Target, a zinc finger CHCC-type domain-containing protein from Pseudomonadota: MTEHKDLRANFIEITATDLPLQCPMPSMSKWNAHPRVYLPIIKQHGHAKCPYCGTEYKLVGPLPTGHH

Starting design, an 86-residue helical minibinder: SPREMEEERLLMDLFEYSGLYLNARDIGNPRLAREAFRELIEVARRAKRKISEEKIRRFFRRMKRMGFGDAEERLELVLKVLREVQ

Here is the predicted structure of the unmutated complex.
């Protein structure tokens, strides 16, 4: 069974496997109104809001293991 | 106009590839960061010939006002790259 990201109005939970975060995400079934854009969720402490569509994302779970 | 459409595409590409580079770096994916940087250089070469620095700054300020919180960091990277190309 394939997990589909929930598109409810509050937020979409993502994990490190979804990075770099783009809106709309590849797993979403359709574009609608805006170009694909990358959102700086790591620098924003695990939260991002797409300025085009207002979709909100929250990064949960373990972070990537790489260090800079 | 076709020229304005090309300029908008180049501006958006500058914004997107700088954003991809910075995000790939932050997650520790050096292969993706190198690929993003290569694309950024190609776009910057074309943008330098066609778009004033003033227009580039204006576009990135607009993106900041829209809500892209890293727009200033992207601009800083883009301006550094523009000084290096050609």
């Amino acid at each position: 069974m394939t997990e589909h990201k929930d598109l409810r109005a509050n937020f979409i939970e993502i994990t490190a496997t979804d990075l770099p975060l783009q809106c709309p995400m590849p797993s979403m079934s359709k574009w609608n109104a805006h170009p694909r854009v990358y959102l700086p969720i790591i620098k924003q402490h695990g939260h991002a809001k797409c300025p085009y569509c207002g979709t909100e994302y929250k990064l949960v779970g373990p972070l990537p293991t790489g260090h800079h | 106009s076709p020229r304005e459409m090309e300029e908008e595409r180049l501006l958006m590409d500058l914004f997107e590839y700088s954003g991809l580079y910075l995000n790939a770096r932050d997650i520790g994916n050096p292969r993706l960061a190198r690929e993003a940087f290569r694309e950024l250089i190609e776009v910057a070469r074309r943008a330098k010939r066609k778009i004033s620095e003033e227009k580039i700054r204006r576009f990135f300020r607009r993106m900041k006002r829209m809500g892209f919180g890293d727009a200033e960091e992207r601009l800083e990277l883009v301006l550094k790259v523009l000084r290096e190309v050609q």

The site lies mostly on target loops: Leu19 and Pro20, the stretch from Pro35 to Pro40, and Pro51 and Tyr52. This largely nonpolar surface adjoins a helical segment carrying the positively charged Lys43. The binder meets it with side chains from all four helices and from the loop between helices 3 and 4. All structures and binding outcomes here are computed predictions, not measurements. Each trial alters the incumbent, the best design so far, and is compared with it.

Trial 1 makes R74K in binder helix 4, which is predicted to impair binding severely. Arg74 hydrogen-bonds to the backbone of target Tyr38, and with lysine the binder has no reliable placement. Lysine keeps the positive charge, so the contact probably depends on arginine's longer reach or the geometry of its guanidinium group.

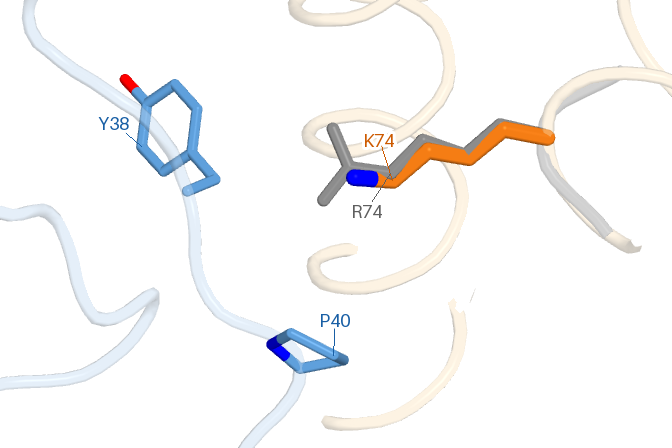
R74K laid onto the incumbent's pose, with the old side chain gray, the new one orange, and target Tyr38 and Pro40 blue. Throughout, dashed lines are the polar contacts of just the one model drawn; some don't hold up in repeat predictions, and the text doesn't count them.

Trial 2 combines M12Y in helix 1, L32F in helix 2 and D70I in the loop. Computed binding goes down sharply. In the incumbent, Met12 grazes target Pro35, Val37 and Tyr52, Leu32 rests on Pro20, and Asp70 lies against Pro40. The variant adds aromatic bulk and removes a charge, but its pose is too uncertain to show which change matters.

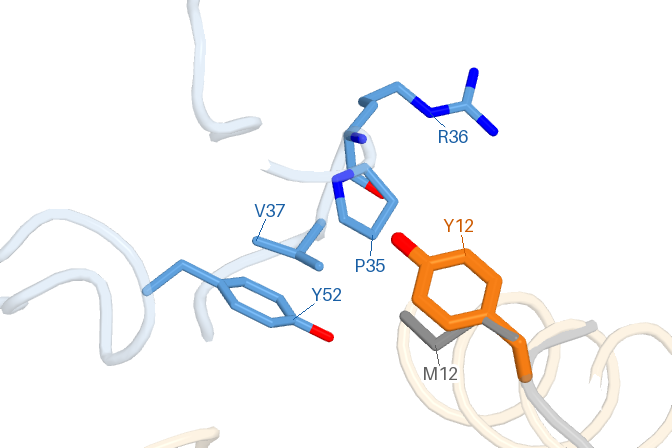
M12Y overlaid on the incumbent's pose, beside target Pro35, Arg36, Val37 and Tyr52.

Trial 3, E16R in helix 1, is predicted to destabilize the complex greatly. Binder Glu16 sits against target Val37, and the variant finds no dependable binding mode. The neighbouring target residue is Arg36, so reversing the charge may bring two positive groups together.

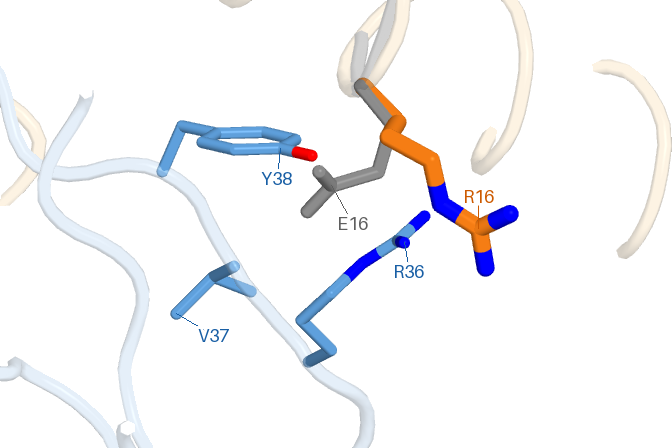
E16R overlaid on the incumbent's pose, with target Arg36, Val37 and Tyr38.

In trial 4, the loop substitution F68Y is predicted to be very harmful. Binder Phe68 nestles among target Val37, Leu39, Pro51 and Tyr52. Tyrosine adds only a hydroxyl, yet the complex can no longer be modelled with confidence. This nonpolar patch likely lacks the room or the hydrogen-bond partner that a buried hydroxyl needs.

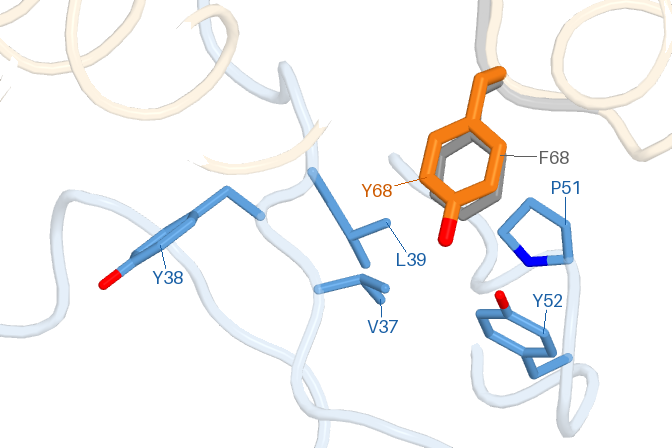
F68Y overlaid on the incumbent's pose, among target Val37, Tyr38, Leu39, Pro51 and Tyr52.

Trial 5 places D70V in the same loop, and computed binding falls steeply. Binder Asp70 contacts target Pro40, while the valine variant has no clear pose. A nonpolar side chain might seem a natural partner for proline, but aspartate may support the loop's shape or complement nearby target Lys43.

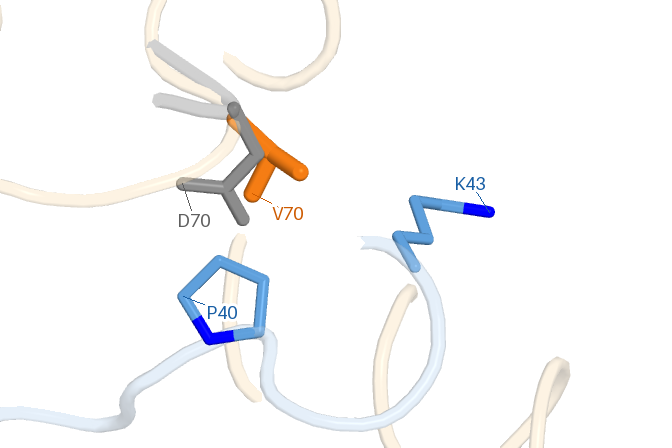
D70V overlaid on the incumbent's pose, near target Pro40 and Lys43.

Trial 6 tries R74V, with a large predicted loss of binding. Valine's short hydrocarbon side chain cannot reproduce the hydrogen bond from binder Arg74 to the backbone of target Tyr38, and no trustworthy pose emerges. Together with the lysine result, this suggests a specific need for arginine.

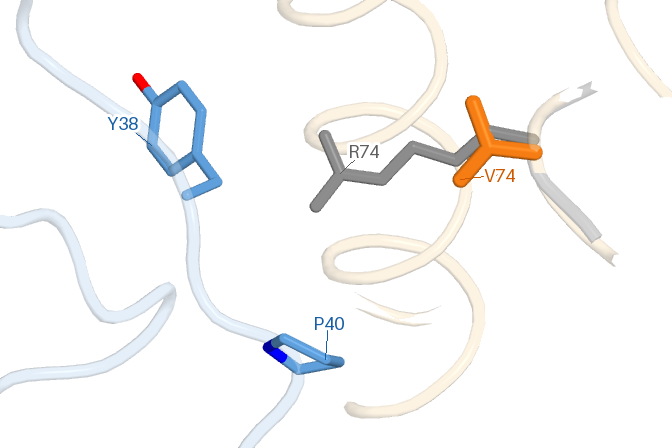
R74V overlaid on the incumbent's pose, with target Tyr38 and Pro40.

Trial 7 makes D70Y, which is predicted to destabilize the complex severely. A large neutral ring replaces the small acid beside target Pro40, leaving the binder's placement unresolved. Since compact valine also fares badly, the loss of aspartate is a likelier cause than bulk alone.

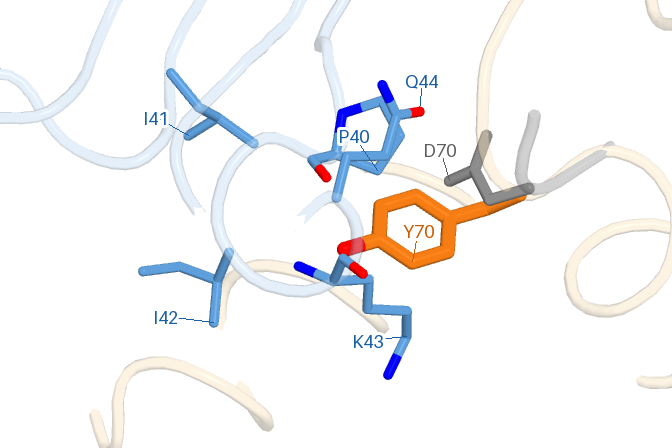
D70Y overlaid on the incumbent's pose, alongside target Pro40 through Gln44.

With E73Q in helix 4, trial 8 sees computed binding go down. Binder Glu73 lies against target Lys43 and forms a salt bridge with it, whereas the variant cannot be placed reliably. Glutamine is nearly the same size but neutral, which points to the negative charge as the useful feature.

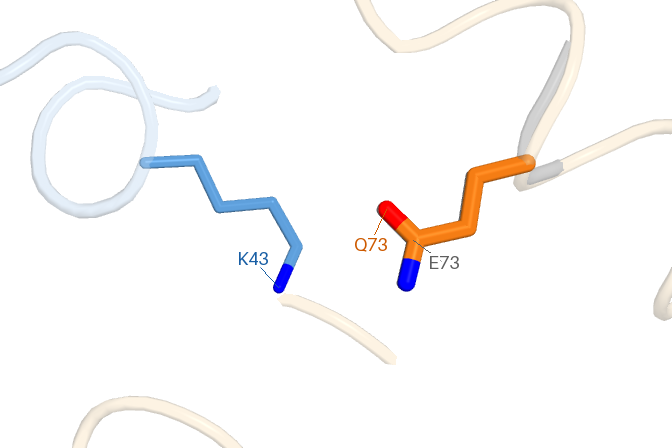
E73Q overlaid on the incumbent's pose, next to target Lys43.

Trial 9 makes K50L in helix 2, which is predicted to improve binding. Neither lysine nor leucine keeps a contact with the target here, so the interface does not explain the gain. Leucine may help the binder's own helices pack. K50L is carried forward in the new incumbent.

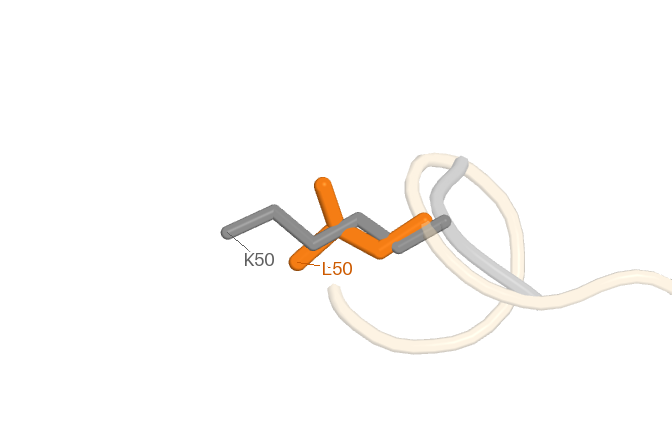
K50L, with no target residue close enough to be drawn.

Trial 10 combines E16D, L20K and L32K, and computed binding is essentially unchanged. In the incumbent, Glu16 touches target Val37 and hydrogen-bonds to the Tyr38 backbone. Asp16 keeps that bond, shifts its packing to Arg36 and Tyr38, and forms a salt bridge with Arg36. Binder Lys20 retains leucine's contact with target Tyr38 but loses Pro20, while Lys32 still reaches Pro20. Binder Asp26 also gains packing against target Lys43. Gains and losses may cancel, and the incumbent stays.

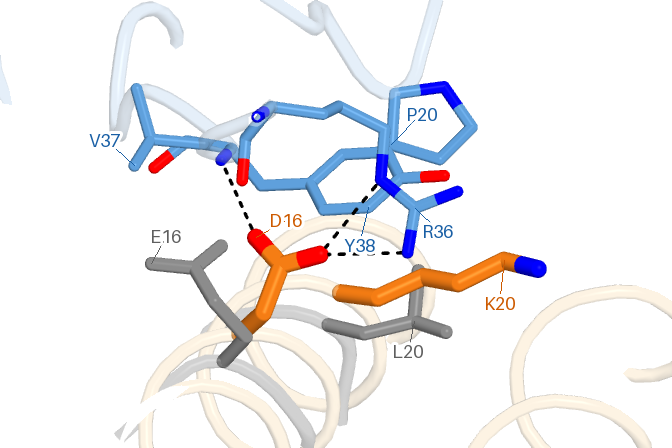
E16D and L20K, with target Pro20, Arg36, Val37 and Tyr38.

Trial 11, L20Y in helix 1, is predicted to be harmful. Tyrosine meets target Pro20 and Tyr38, as leucine does. Elsewhere, binder Glu16 loses its contact with target Val37, while binder Asp26 gains packing against Lys43. The larger ring may nudge helix 1 into a poorer fit, and Leu20 is retained.

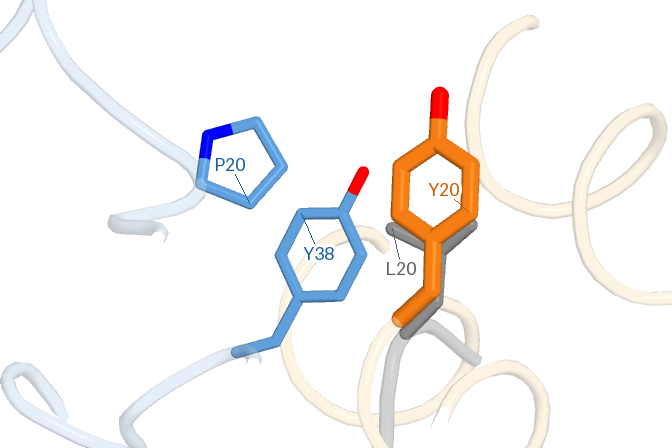
L20Y beside target Pro20 and Tyr38.

Trial 12 puts G69V in the loop, a substitution predicted to stabilize the complex. Binder Gly69 only brushes target Gln44, whereas valine settles against it. The added side chain plausibly fills space at the edge of the interface and may also make the loop less flexible. The incumbent now carries K50L and G69V.

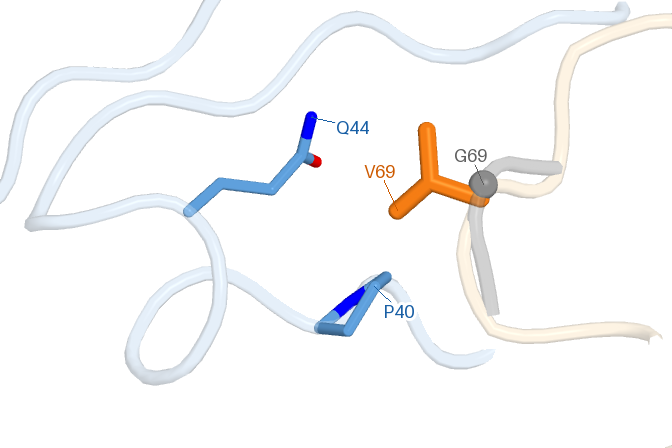
G69V with target Pro40 and Gln44.

Trial 13 brings together L32P, F68D and D70E, and computed binding drops sharply. In the incumbent, Leu32 covers target Pro20, Phe68 fills the patch around Val37 and Tyr52, and Asp70 touches Pro40 and Lys43. The variant has no credible pose. Proline could disrupt helix 2, aspartate would put a charge on a nonpolar surface, and glutamate lengthens the loop's acid, but their effects cannot be separated.

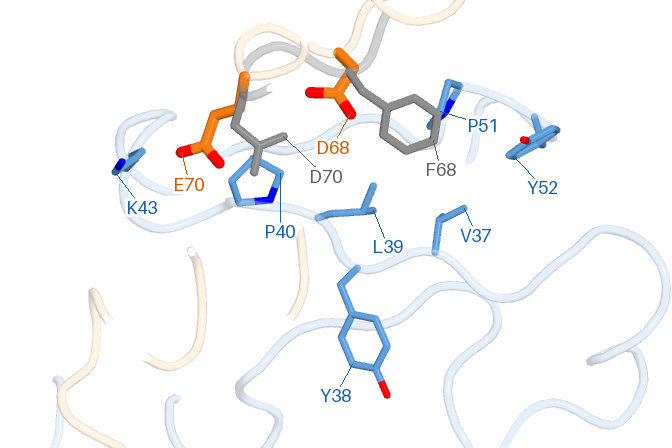
F68D and D70E, with target Val37 through Pro40, Lys43, Pro51 and Tyr52.

In trial 14, D26S, L32F and R74K together are predicted to impair binding greatly. Binder Asp26 leans on target Ile42 and forms a salt bridge with Lys43, which serine cannot make. The other substitutions alter the partners of target Pro20 and the Tyr38 backbone, and the resulting pose is uncertain. R74K was very harmful alone in the predictions and could suffice here, so little can be concluded about D26S or L32F.

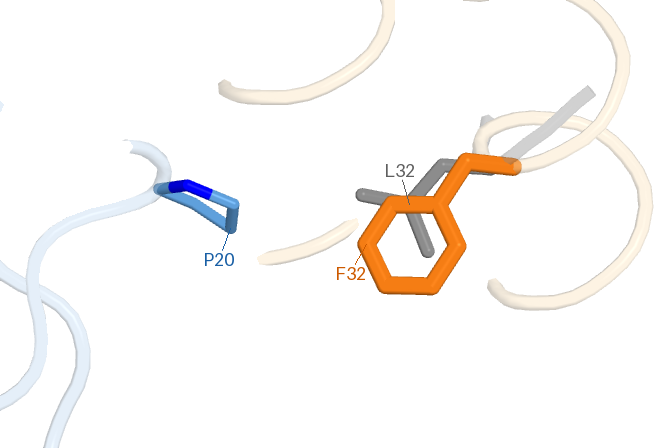
L32F overlaid on the incumbent's pose, next to target Pro20.

Trial 15 makes M63H in helix 3, which is predicted to be harmless but no real help. Binder Met63 skims target Tyr52, and histidine forms a hydrogen bond to it. Such a bond may only repay the cost of taking both polar groups from water. The incumbent keeps Met63.

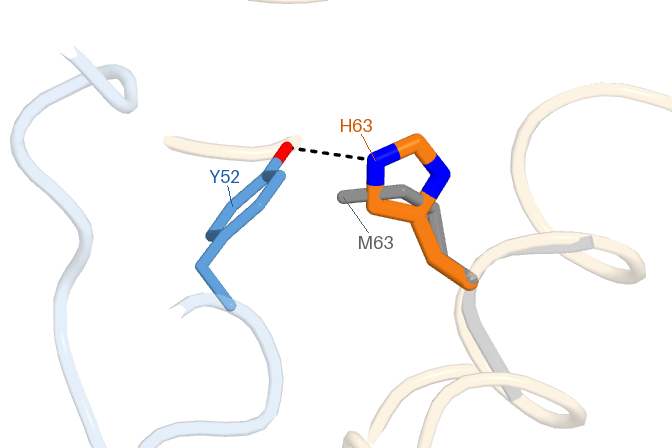
M63H beside target Tyr52.

Trial 16, M66E in helix 3, is predicted to destabilize the complex strongly. Binder Met66 lies across target Pro51 and Tyr52, but glutamate hardly reaches either. Binder Met12 also loses the contact it has with target Pro35 in the incumbent. A carboxylate is probably a poor replacement for flexible, nonpolar methionine against these rings.

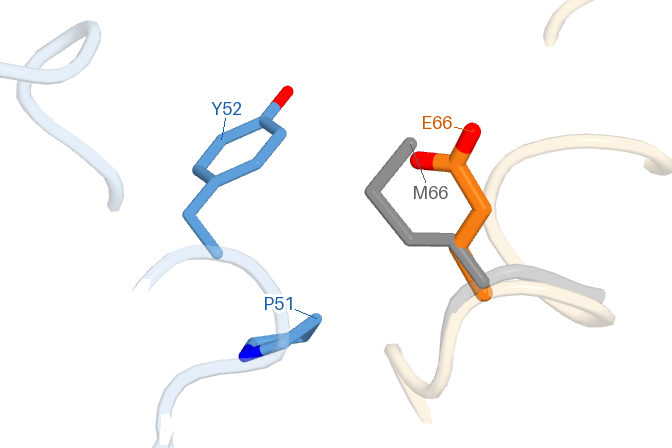
M66E with target Pro51 and Tyr52.

Trial 17 combines E8R in helix 1, M63H in helix 3 and V78T in helix 4. Computed binding goes up. His63 again hydrogen-bonds to target Tyr52, while binder positions 8 and 78 have no lasting target contact before or after. M63H alone was neutral on this same incumbent, so the gain seems to need at least one of the other substitutions, perhaps together with histidine. The contacts do not reveal how. All three are carried forward.

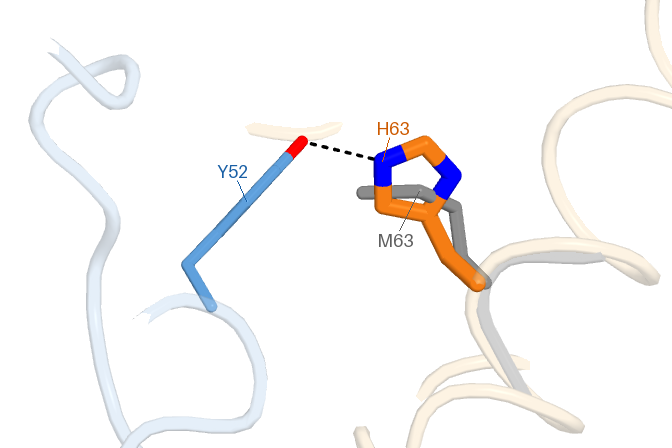
M63H and target Tyr52 in trial 17.

Trial 18 makes K55R in helix 3, and computed binding stays about level. Neither side chain holds a contact with the target, and the charge is conserved. Binder Met12 loses its packing against target Pro35 at no evident cost. The substitution is not kept.

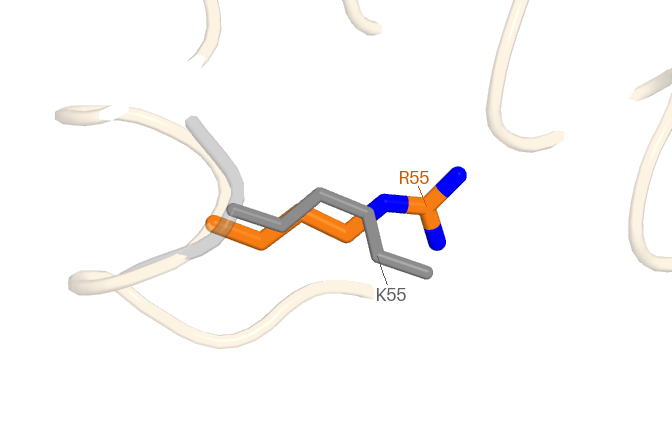
K55R, with no target residue near enough to be shown.

The best design comes from trial 17 and carries E8R, K50L, M63H, G69V and V78T. It is predicted to bind far better than the starting design, and its interface is modelled with confidence.

Final design: SPREMEERRLLMDLFEYSGLYLNARDIGNPRLAREAFRELIEVARRAKRLISEEKIRRFFRRHKRMGFVDAEERLELTLKVLREVQ

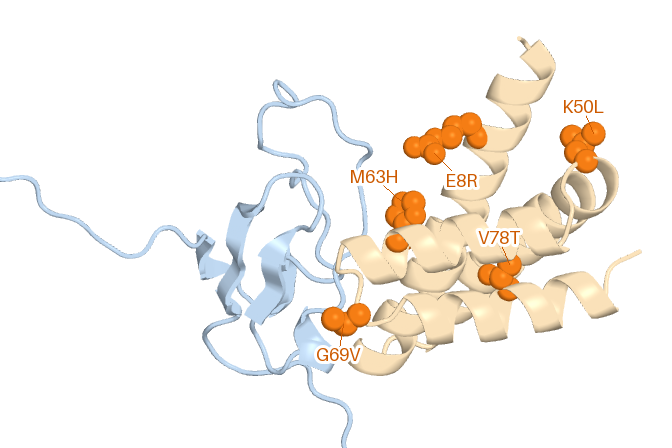
The whole final complex, with the target pale blue, the binder pale orange, and side chains that differ from the start as orange spheres.

The predictions favor a binder that covers this target's loops with well-fitted nonpolar side chains. Binder Phe68 and Met66 carry the patch around target Pro51 and Tyr52, where an added hydroxyl at position 68 or an acid at 66 is very costly. Binder Leu20, Ile27 and Leu32 surround target Pro20. Leucine is preferred to tyrosine at 20, although lysines at 20 and 32 are tolerated in combination with E16D. At the edge, valine at binder position 69 suits target Gln44 better than glycine.

Among polar contacts, the predictions favor arginine at binder position 74 for the backbone of target Tyr38, aspartate at 70 beside Pro40, and an acid at 16 near Arg36. Target Lys43 is best met with negative charge, supplied by binder Glu73 and Asp26, though only Glu73 is tested alone. Binder His63 is compatible with target Tyr52 without being a gain by itself, and positions outside the interface, such as Leu50, can also help. The changes to avoid are a positive charge at 16, valine or tyrosine at 70, neutralizing 73, and replacing Arg74, even with lysine.